Designing a nanobody against MraZ

A histidine, set among glutamates and alanines on a helix near the end of the chain, marked the middle of this binding site. The target was the transcriptional regulator MraZ from Lentisphaerota, possibly one domain of it, and the binder was a nanobody. Every structure and binding outcome here came from prediction, with nothing measured in the laboratory.

Target sequence: MLFPGDIHITLDENRRLKLPSVVLSSYDQCGGREVVLHYWPEGSLGILPLHVWSQLYSAKGYDQAACLMDMHKRLEMQRFLQNTKRDEISAQGRLTIPVNLCACAGLVCGQEVVLTSSGQYLNAWNPQRLAEVMAHLEALDQQEREDVFAPVKPNQ

Starting nanobody: QVQLVESGGGLVQAGGSLRLSCAASGSTFSSLSMGWYRQAPGKQRDFLAVILSDGYTVYADSVKGRFTISRDNAKNTAYLQMNSLKVEDTAVYYCAAVDISPGPRLYWGQGTQVTVSS

This is the structural model for those sequences.
């Protein structure tokens, strides 16, 4: 039901990802092969099912007329949508990544790409970036553990 | 193995600027990802910014637009340029380095005090 993570694939010389059958099954079960490619500030490329994208877009309030009337909201929306592209996973399970999204996400032709799960969609990562970002996240978790020595009582 | 030394902290008036430096030794600097964190008295340590080994930067929302992280691989140094400082920015600022080869290792500097007066 959930999207599986930790899937290692290759970006080919034509900037295509060949998605494994387990990944294709996840998208087929989650509304089909229409996706939105969206670049995240931590440096990864999201591959969101269209309906998941629609939920995010609505949660940001970008579908409201008030957003279009406010200059700061309009510019914030434009920045959020920068490097976003609607696309479709082919019948053969291929997805072509635009040049600009490869550049933003550090995805390199002929090199490994790691797919990680966000539960409702997958993120495509440069493996080096993923390792570095996750290590900085663990630095914060390590600090939290050092500060919490009292046991947490189990509750239902 | 990796040693980190922060400098550039001090007392500054609100609205002012400071540049923090973090000099690294004991490893190949260009392979490190560098980060800046801060801790105010009685609070948890907060993430501010990282600059990855490929030069990619990530900022916390609270400092985006005011703070800029950078690196100079020739000087084995990372920087945090802090502009438009507020009293709320008063904290000890820590440099951190991540070396992922052969596996992730995290290193901390000693910290440098930044105090912003109104």
């Amino acid at each position: 039901m959930l999207f599986p993570g930790d899937i290692h694939i290759t970006l080919d010389e034509n900037r295509r990802l060949k998605l494994p059958s387990v990944v294709l099954s996840s998208y087929d079960q989650c509304g089909g092969r229409e996706v939105v490619l969206h670049y995240w500030p931590e440096g990864s490329l999201g591959i969101l099912p269209l309906h998941v994208w629609s939920q995010l877009y609505s949660a940001k309030g970008y579908d409201q007329a008030a957003c279009l009337m406010d200059m700061h909201k309009r510019l914030e929306m434009q920045r959020f949508l920068q490097n976003t592209k609607r696309d479709e996973i082919s019948a053969q399970g291929r997805l072509t990544i635009p040049v600009n999204l490869c550049a933003c996400a550090g995805l390199v032709c002929g090199q490994e790409v790691v797919l990680t799960s966000s539960g409702q969609y997958l993120n495509a990562w440069n493996p080096q970036r993923l390792a570095e970002v996750m290590a900085h996240l663990e630095a914060l978790d390590q600090q939290e553990r050092e500060d919490v020595f009292a046991p947490v009582k189990p509750n239902q | 193995q990796v040693q980190l030394v922060e400098s550039g902290g001090g007392l500054v008036q609100a609205g002012g600027s400071l540049r923090l430096s973090c000099a690294a030794s004991g490893s190949t600097f260009s392979s490190l990802s560098m980060g800046w964190y801060r801790q105010a008295p009685g609070k948890q340590r907060d993430f501010l910014a990282v600059i990855l080994s490929d030069g990619y930067t990530v900022y916390a929302d609270s400092v985006k637009g005011r703070f800029t992280i950078s690196r100079d691989n020739a000087k084995n140094t990372a920087y945090l340029q802090m502009n438009s400082l507020k009293v709320e920015d008063t904290a000890v600022y820590y440099c951190a380095a991540v070396d992922i080869s052969p596996g992730p290792r995290l290193y901390w500097g000693q910290g440098t005090q930044v105090t912003v007066s109104s």

Residues are numbered sequentially along each chain, not by an antibody scheme. The histidine was the target's H136, and its helix ran from about Q128 to D147, beside a short stretch from Y39 to G43. The nanobody met this surface with all three CDR loops and part of its framework. Each design was made from the best one so far, called the template, and compared with it. All substitutions were in the nanobody.

The first design was L52K/I100K. In CDR2, L52 had rested against the target's R129, E132 and V133, while I100 in CDR3 lay on Q128, A131 and E132. The variant was predicted to bind far less strongly than the template and was dropped. No reliable binding pose emerged. Burying a charge where a hydrocarbon side chain used to fit is costly, but this pair could not show which lysine was responsible.

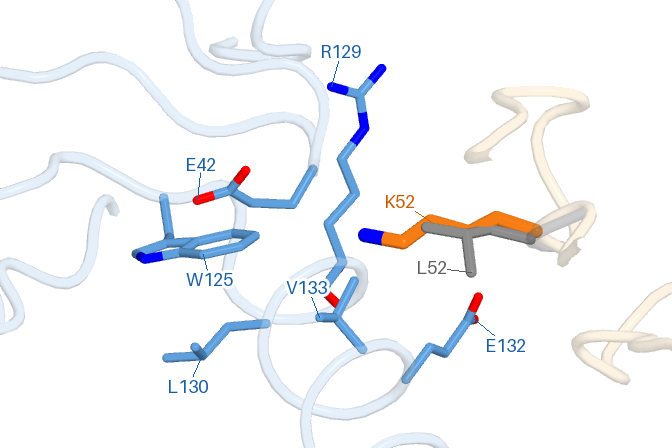
L52K laid onto the earlier pose near the target's R129, E132 and V133, with the old side chain gray, the new one orange and target residues blue. The close-ups each come from a single predicted structure, whose polar contacts are dashed; a bond that most other predictions lack is treated as absent in the text.

V58F changed a CDR2 valine that touched only the target's E42. Carrying it, the nanobody was probably a stronger binder, and this design became the template. The phenylalanine kept E42 and also reached V133, while the nanobody's Y37 gained contact with A139. The larger ring likely helped by spanning the space between the target's loop and helix.

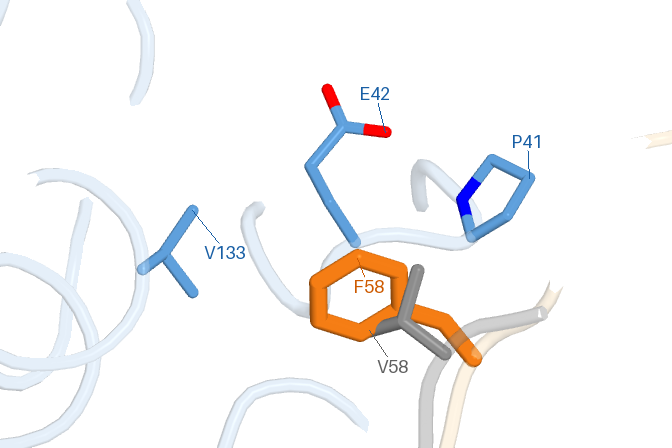
V58F with the target's P41, E42 and V133.

V50H replaced the CDR2 valine lying against the target's H136. In the model it appeared to impair binding, and valine stayed. The new histidine still touched H136. Elsewhere the nanobody's S33 gained a hydrogen bond to E132, while Y37 and S53 lost some contacts. A bulkier, polar ring may have suited this central spot less well than a compact hydrophobic group.

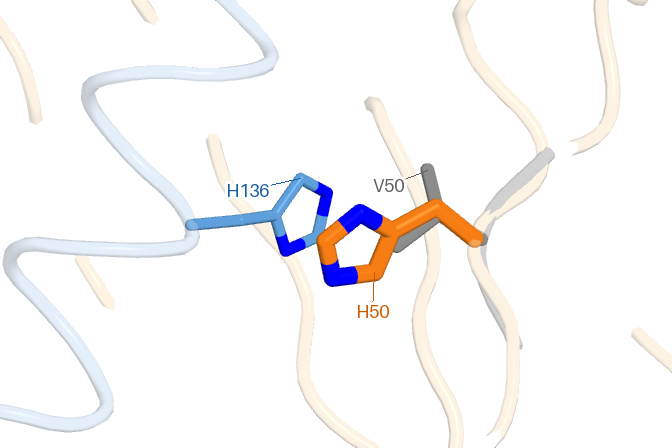
V50H beside the target's H136.

L106Y altered a CDR3 leucine whose only partner was the target's A139. With it, the nanobody was expected to bind more avidly, and the tyrosine was carried forward. It covered A135 and E138 as well as A139, and alanines leave room for a ring to lie close to a helix, which may explain the gain. The same Y37 and S53 contacts disappeared as with V50H, so their loss was a poor guide to the outcome.

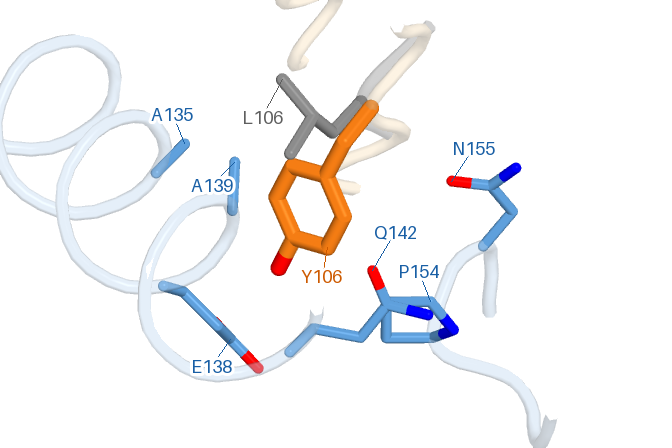
L106Y with the target's A135, E138, A139 and Q142.

Y56F removed the hydroxyl from a well-connected CDR2 tyrosine. It had hydrogen-bonded to the target's Y39 and the backbone of P41 and G43, and also leaned on E42 and R129. The substitution made little difference to predicted binding and was not kept. Phenylalanine still touched E42, G43 and R129, but the hydrogen bonds were gone. The nanobody's D54 also lost its salt bridge to R129, while S33 gained a hydrogen bond to E132. The hydroxyl was apparently worth little overall, perhaps because its bonds only replaced ones to water.

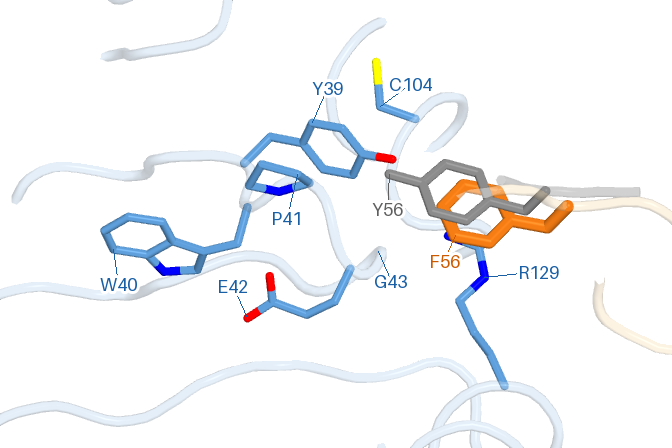
Y56F with the target's Y39, P41, E42, G43 and R129.

S33Q/D54E lengthened two polar side chains. S33 in CDR1 had sat against the target's E132 and hydrogen-bonded to H136, and D54 in CDR2 formed the salt bridge with R129. What the pair did to predicted binding was reduce it sharply, and the template stood. The model could not place the variant with confidence. The negative charge at 54 was preserved, so extra length at either position, or the changed polar group at 33, was a plausible cause.

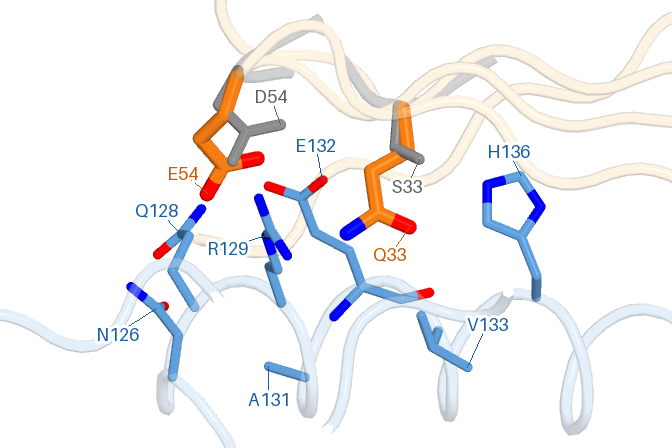
S33Q/D54E laid onto the earlier pose near the target's R129, E132 and H136.

I100L moved the branch point of the CDR3 side chain that lay on the target's Q128, A131 and E132. The variant was computed to bind about as strongly as the template, so isoleucine remained. Leucine kept A131 and E132 but let go of Q128, and the nanobody's S33 gained a hydrogen bond to E132. Either hydrophobic shape seemed adequate here.

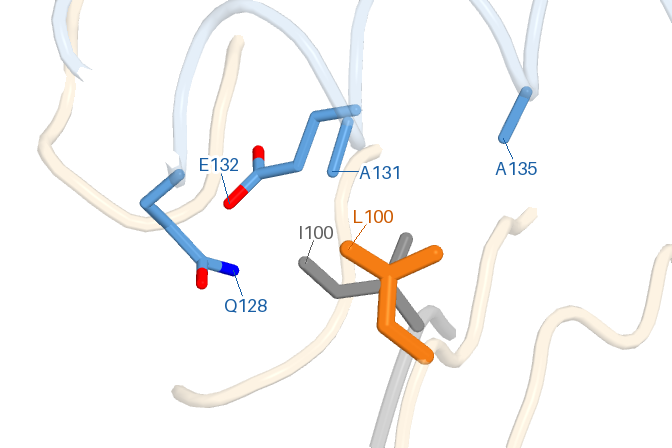
I100L with the target's Q128, A131 and E132.

S53T/Y56L changed two CDR2 residues. S53 had hydrogen-bonded to the target's E132 through both backbone and side chain, and Y56 lay between R129 and the stretch from Y39 to G43. Carrying both substitutions, the nanobody was probably a stronger binder, and it became the template, with F58 and Y106 retained. Threonine kept the hydrogen bonds and also fitted against E132, leucine touched only R129, and S33 gained a hydrogen bond to E132. A snugger fit around that glutamate may have helped, but neither substitution was tried alone, so the credit belonged to the pair.

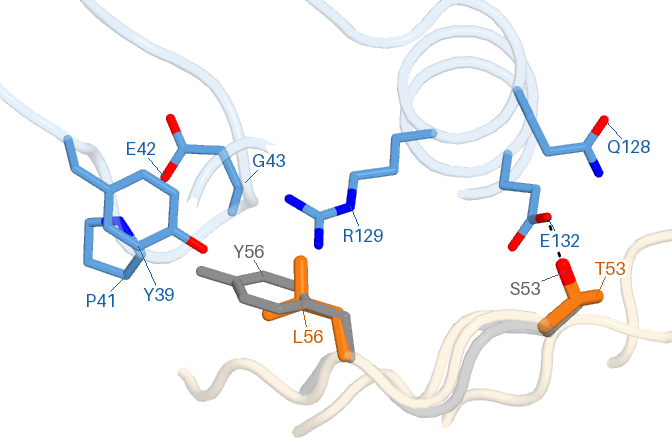
S53T/Y56L with the target's Y39, P41, E42, G43, R129 and E132.

I100L was then modeled on this template, where the isoleucine still touched the target's Q128, A131 and E132. It appeared to leave binding unaffected and was not adopted. Leucine again held A131 and E132 without Q128, suggesting that the glutamine contact added little.

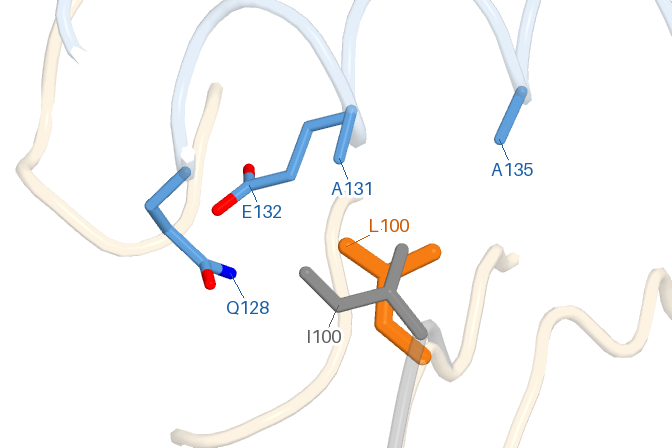
I100L on the later template, with the target's Q128, A131 and E132.

S33N enlarged the CDR1 serine, which by now nestled against and hydrogen-bonded to both E132 and H136 of the target. With asparagine there, the nanobody was expected to bind far less avidly, and serine was kept. No dependable pose was found. Asparagine can form hydrogen bonds too, so the likely problem was fitting an amide into a space suited to a hydroxyl. The same crowding could account for S33Q/D54E, which left the effect of glutamate at 54 unknown.

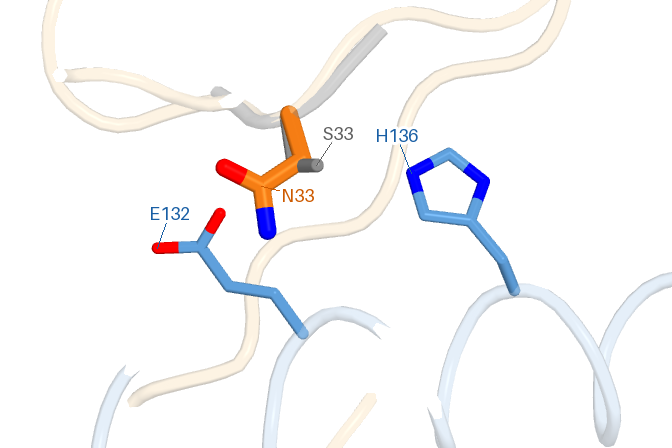
S33N laid onto the earlier pose near the target's E132 and H136.

Y106S removed the CDR3 ring, which in this template covered the target's E138, A139 and Q142. It made essentially no difference to predicted binding, and the template was unchanged. Serine touched only A139. Given the earlier gain from L106Y, the contacts did not explain this result, although the ring may have mattered less once CDR2 had changed.

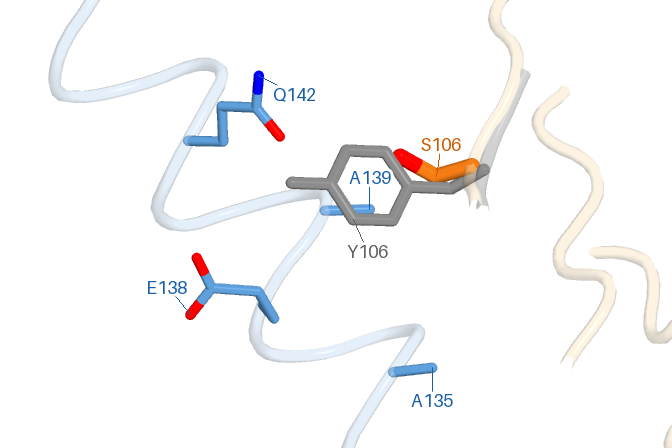
Y106S with the target's A135, E138, A139 and Q142.

L52K was next made alone, replacing the CDR2 leucine set against the target's R129, E132 and V133. Its predicted effect was to reduce binding severely, and it was discarded. Again there was no trustworthy pose. Although E132 offered an opposite charge, lysine would also have faced a positive arginine and a nonpolar valine, probably with little access to water. This substitution could account for the result of L52K/I100K, so lysine at 100 remained unjudged.

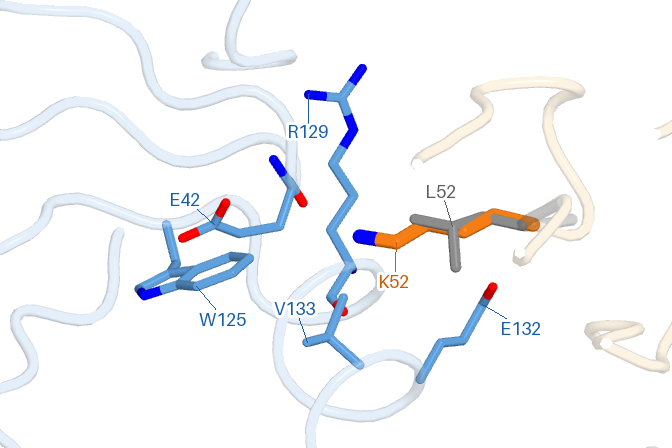
L52K laid onto the earlier pose near the target's R129, E132 and V133.

F58V/Y106S took away two aromatic rings: F58 on the target's P41, E42 and V133, and Y106 on E138, A139 and Q142. The variant was predicted to bind about as strongly as the template and was not carried forward. Valine touched only E42, and serine only A139. Both rings had helped when introduced, yet here they were dispensable, which the contacts could not explain. A gain seen on one template need not hold on another.

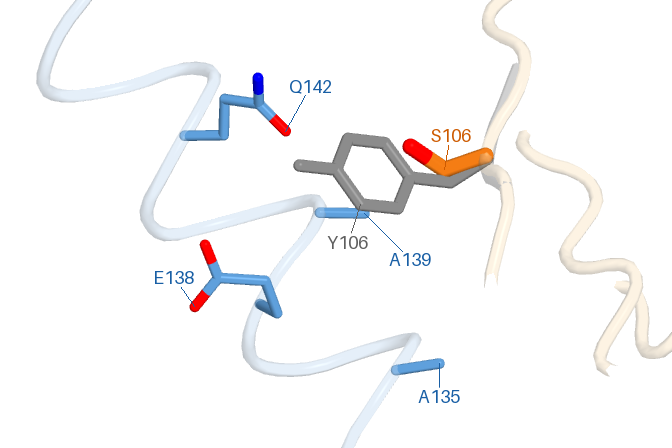
Y106S with the target's A135, E138, A139 and Q142.

D54F/L56Y put rings at two CDR2 positions that both touched the target's R129, the aspartate through its salt bridge. Carrying them, the nanobody was probably a much weaker binder, and the template stayed. The pose shifted, with F54 lying on E42, G43, R129 and V133, and Y56 on P41 and E42. The nanobody's Y37 lost its hold on H136 and L140, and S33 no longer rested on E132, despite new contacts from F47 and L52. Tyrosine had been accommodated at 56 before, so the ring at 54 was the likelier cause.

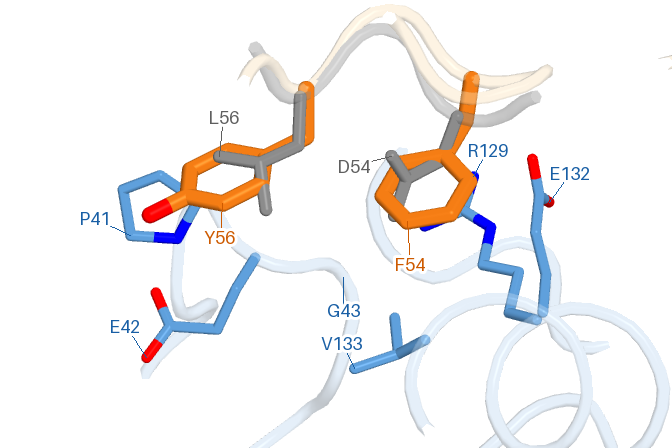
D54F/L56Y, with the old binder laid onto the new pose, near the target's P41, E42, G43, R129 and V133.

M34I/Y106F changed a CDR1 methionine that only grazed the target's H136, along with the CDR3 tyrosine on E138, A139 and Q142. In the model the pair appeared to leave binding unaffected, and neither was kept. Isoleucine remained marginal to the interface, while phenylalanine held the tyrosine's partners and added A135. The hydroxyl at 106 seemed unnecessary.

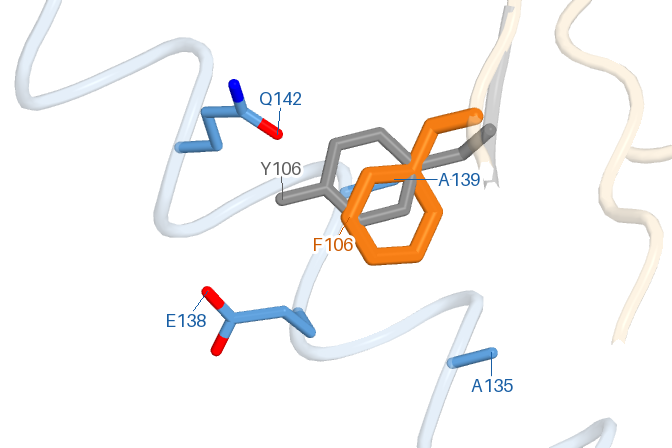
Y106F with the target's A135, E138, A139 and Q142.

D54Y changed only the CDR2 aspartate paired with the target's R129. With it, the nanobody was expected to bind far less avidly, and aspartate stayed. Tyrosine lay against E42, G43 and R129 and hydrogen-bonded to the backbone of E42, but the pose moved again. In the framework, Y37 lost H136 and L140, and R45 lost L140. The ring seemed to win local contacts at the price of both the salt bridge and the nanobody's seating on the helix.

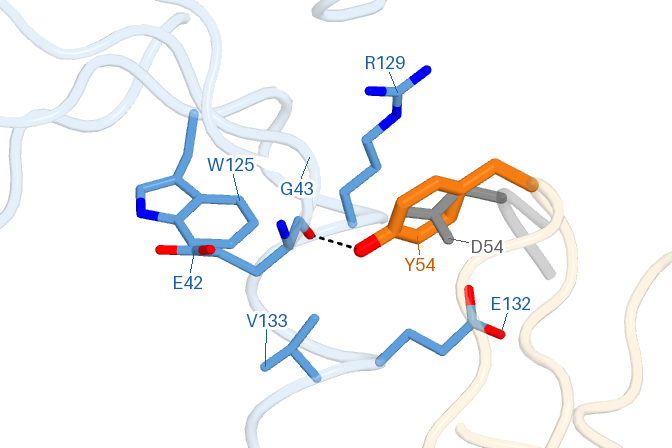
D54Y, with the old binder laid onto the new pose, near the target's E42, G43 and R129.

D54V put a small hydrophobic residue in place of the same partner of R129. It made predicted binding weaker, though less drastically than the rings had, and was dropped. Valine found no steady contact with the target. Losing the charge pairing probably carried a cost, to which a ring added displacement. Still, Y56F had lost the bridge without penalty, so the aspartate's small polar shape may have mattered too.

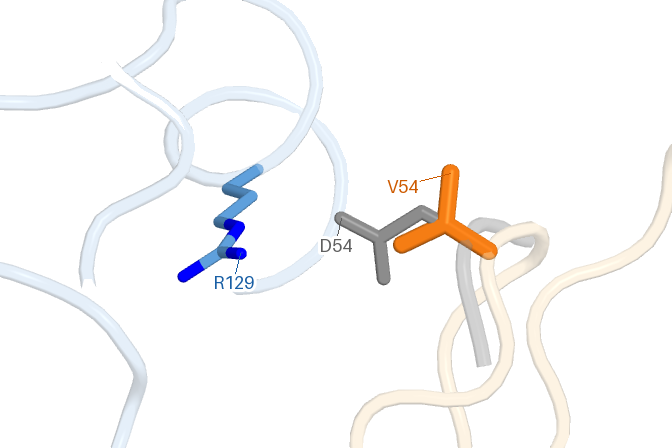
D54V beside the target's R129.

M34T placed a small polar residue at the CDR1 position that just brushed the target's H136. What it did to predicted binding was essentially nothing, and methionine was retained. Threonine was equally remote from the target, consistent with a minor role for this position, although the neighboring S33 lost its hydrogen bond to E132.

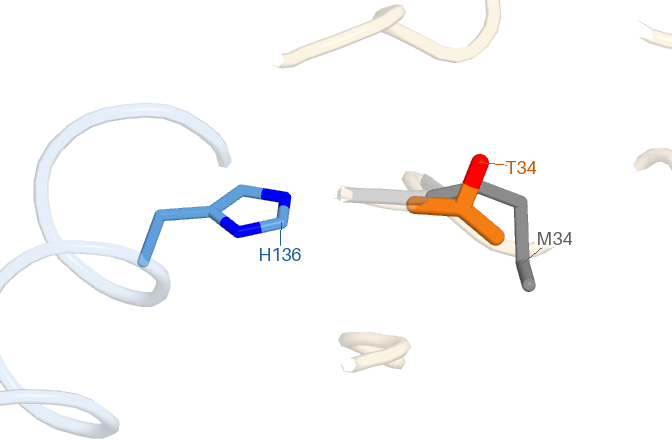
M34T near the target's H136.

The best design overall carried S53T/Y56L/V58F/L106Y. It was predicted to bind far better than the starting nanobody, with a confidently modeled interface.

Final nanobody: QVQLVESGGGLVQAGGSLRLSCAASGSTFSSLSMGWYRQAPGKQRDFLAVILTDGLTFYADSVKGRFTISRDNAKNTAYLQMNSLKVEDTAVYYCAAVDISPGPRYYWGQGTQVTVSS

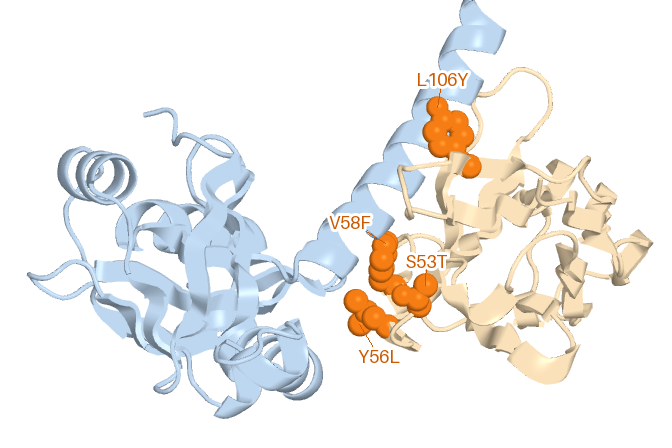
The whole final complex, with the target pale blue, the binder pale orange and the side chains that differ from the start as orange spheres.

The predictions favored a close fit around the target's R129, E132, V133 and H136. On the nanobody, that meant a small serine at 33 bonding to E132 and H136, a compact valine at 50 against H136, a hydrophobic leucine at 52, and an aspartate at 54 facing R129. Threonine at 53 and leucine at 56 were favored as a pair. The framework's Y37 and R45 held the helix farther along, around L140, though neither was varied.

The predictions were more permissive elsewhere. Aromatic rings at 58 and 106 helped when introduced but could later be removed, position 100 accepted leucine or isoleucine, and position 34 tolerated both substitutions tried. What they disfavored was a larger side chain at 33, histidine at 50, lysine at 52, and a hydrophobic residue at 54, above all an aromatic one.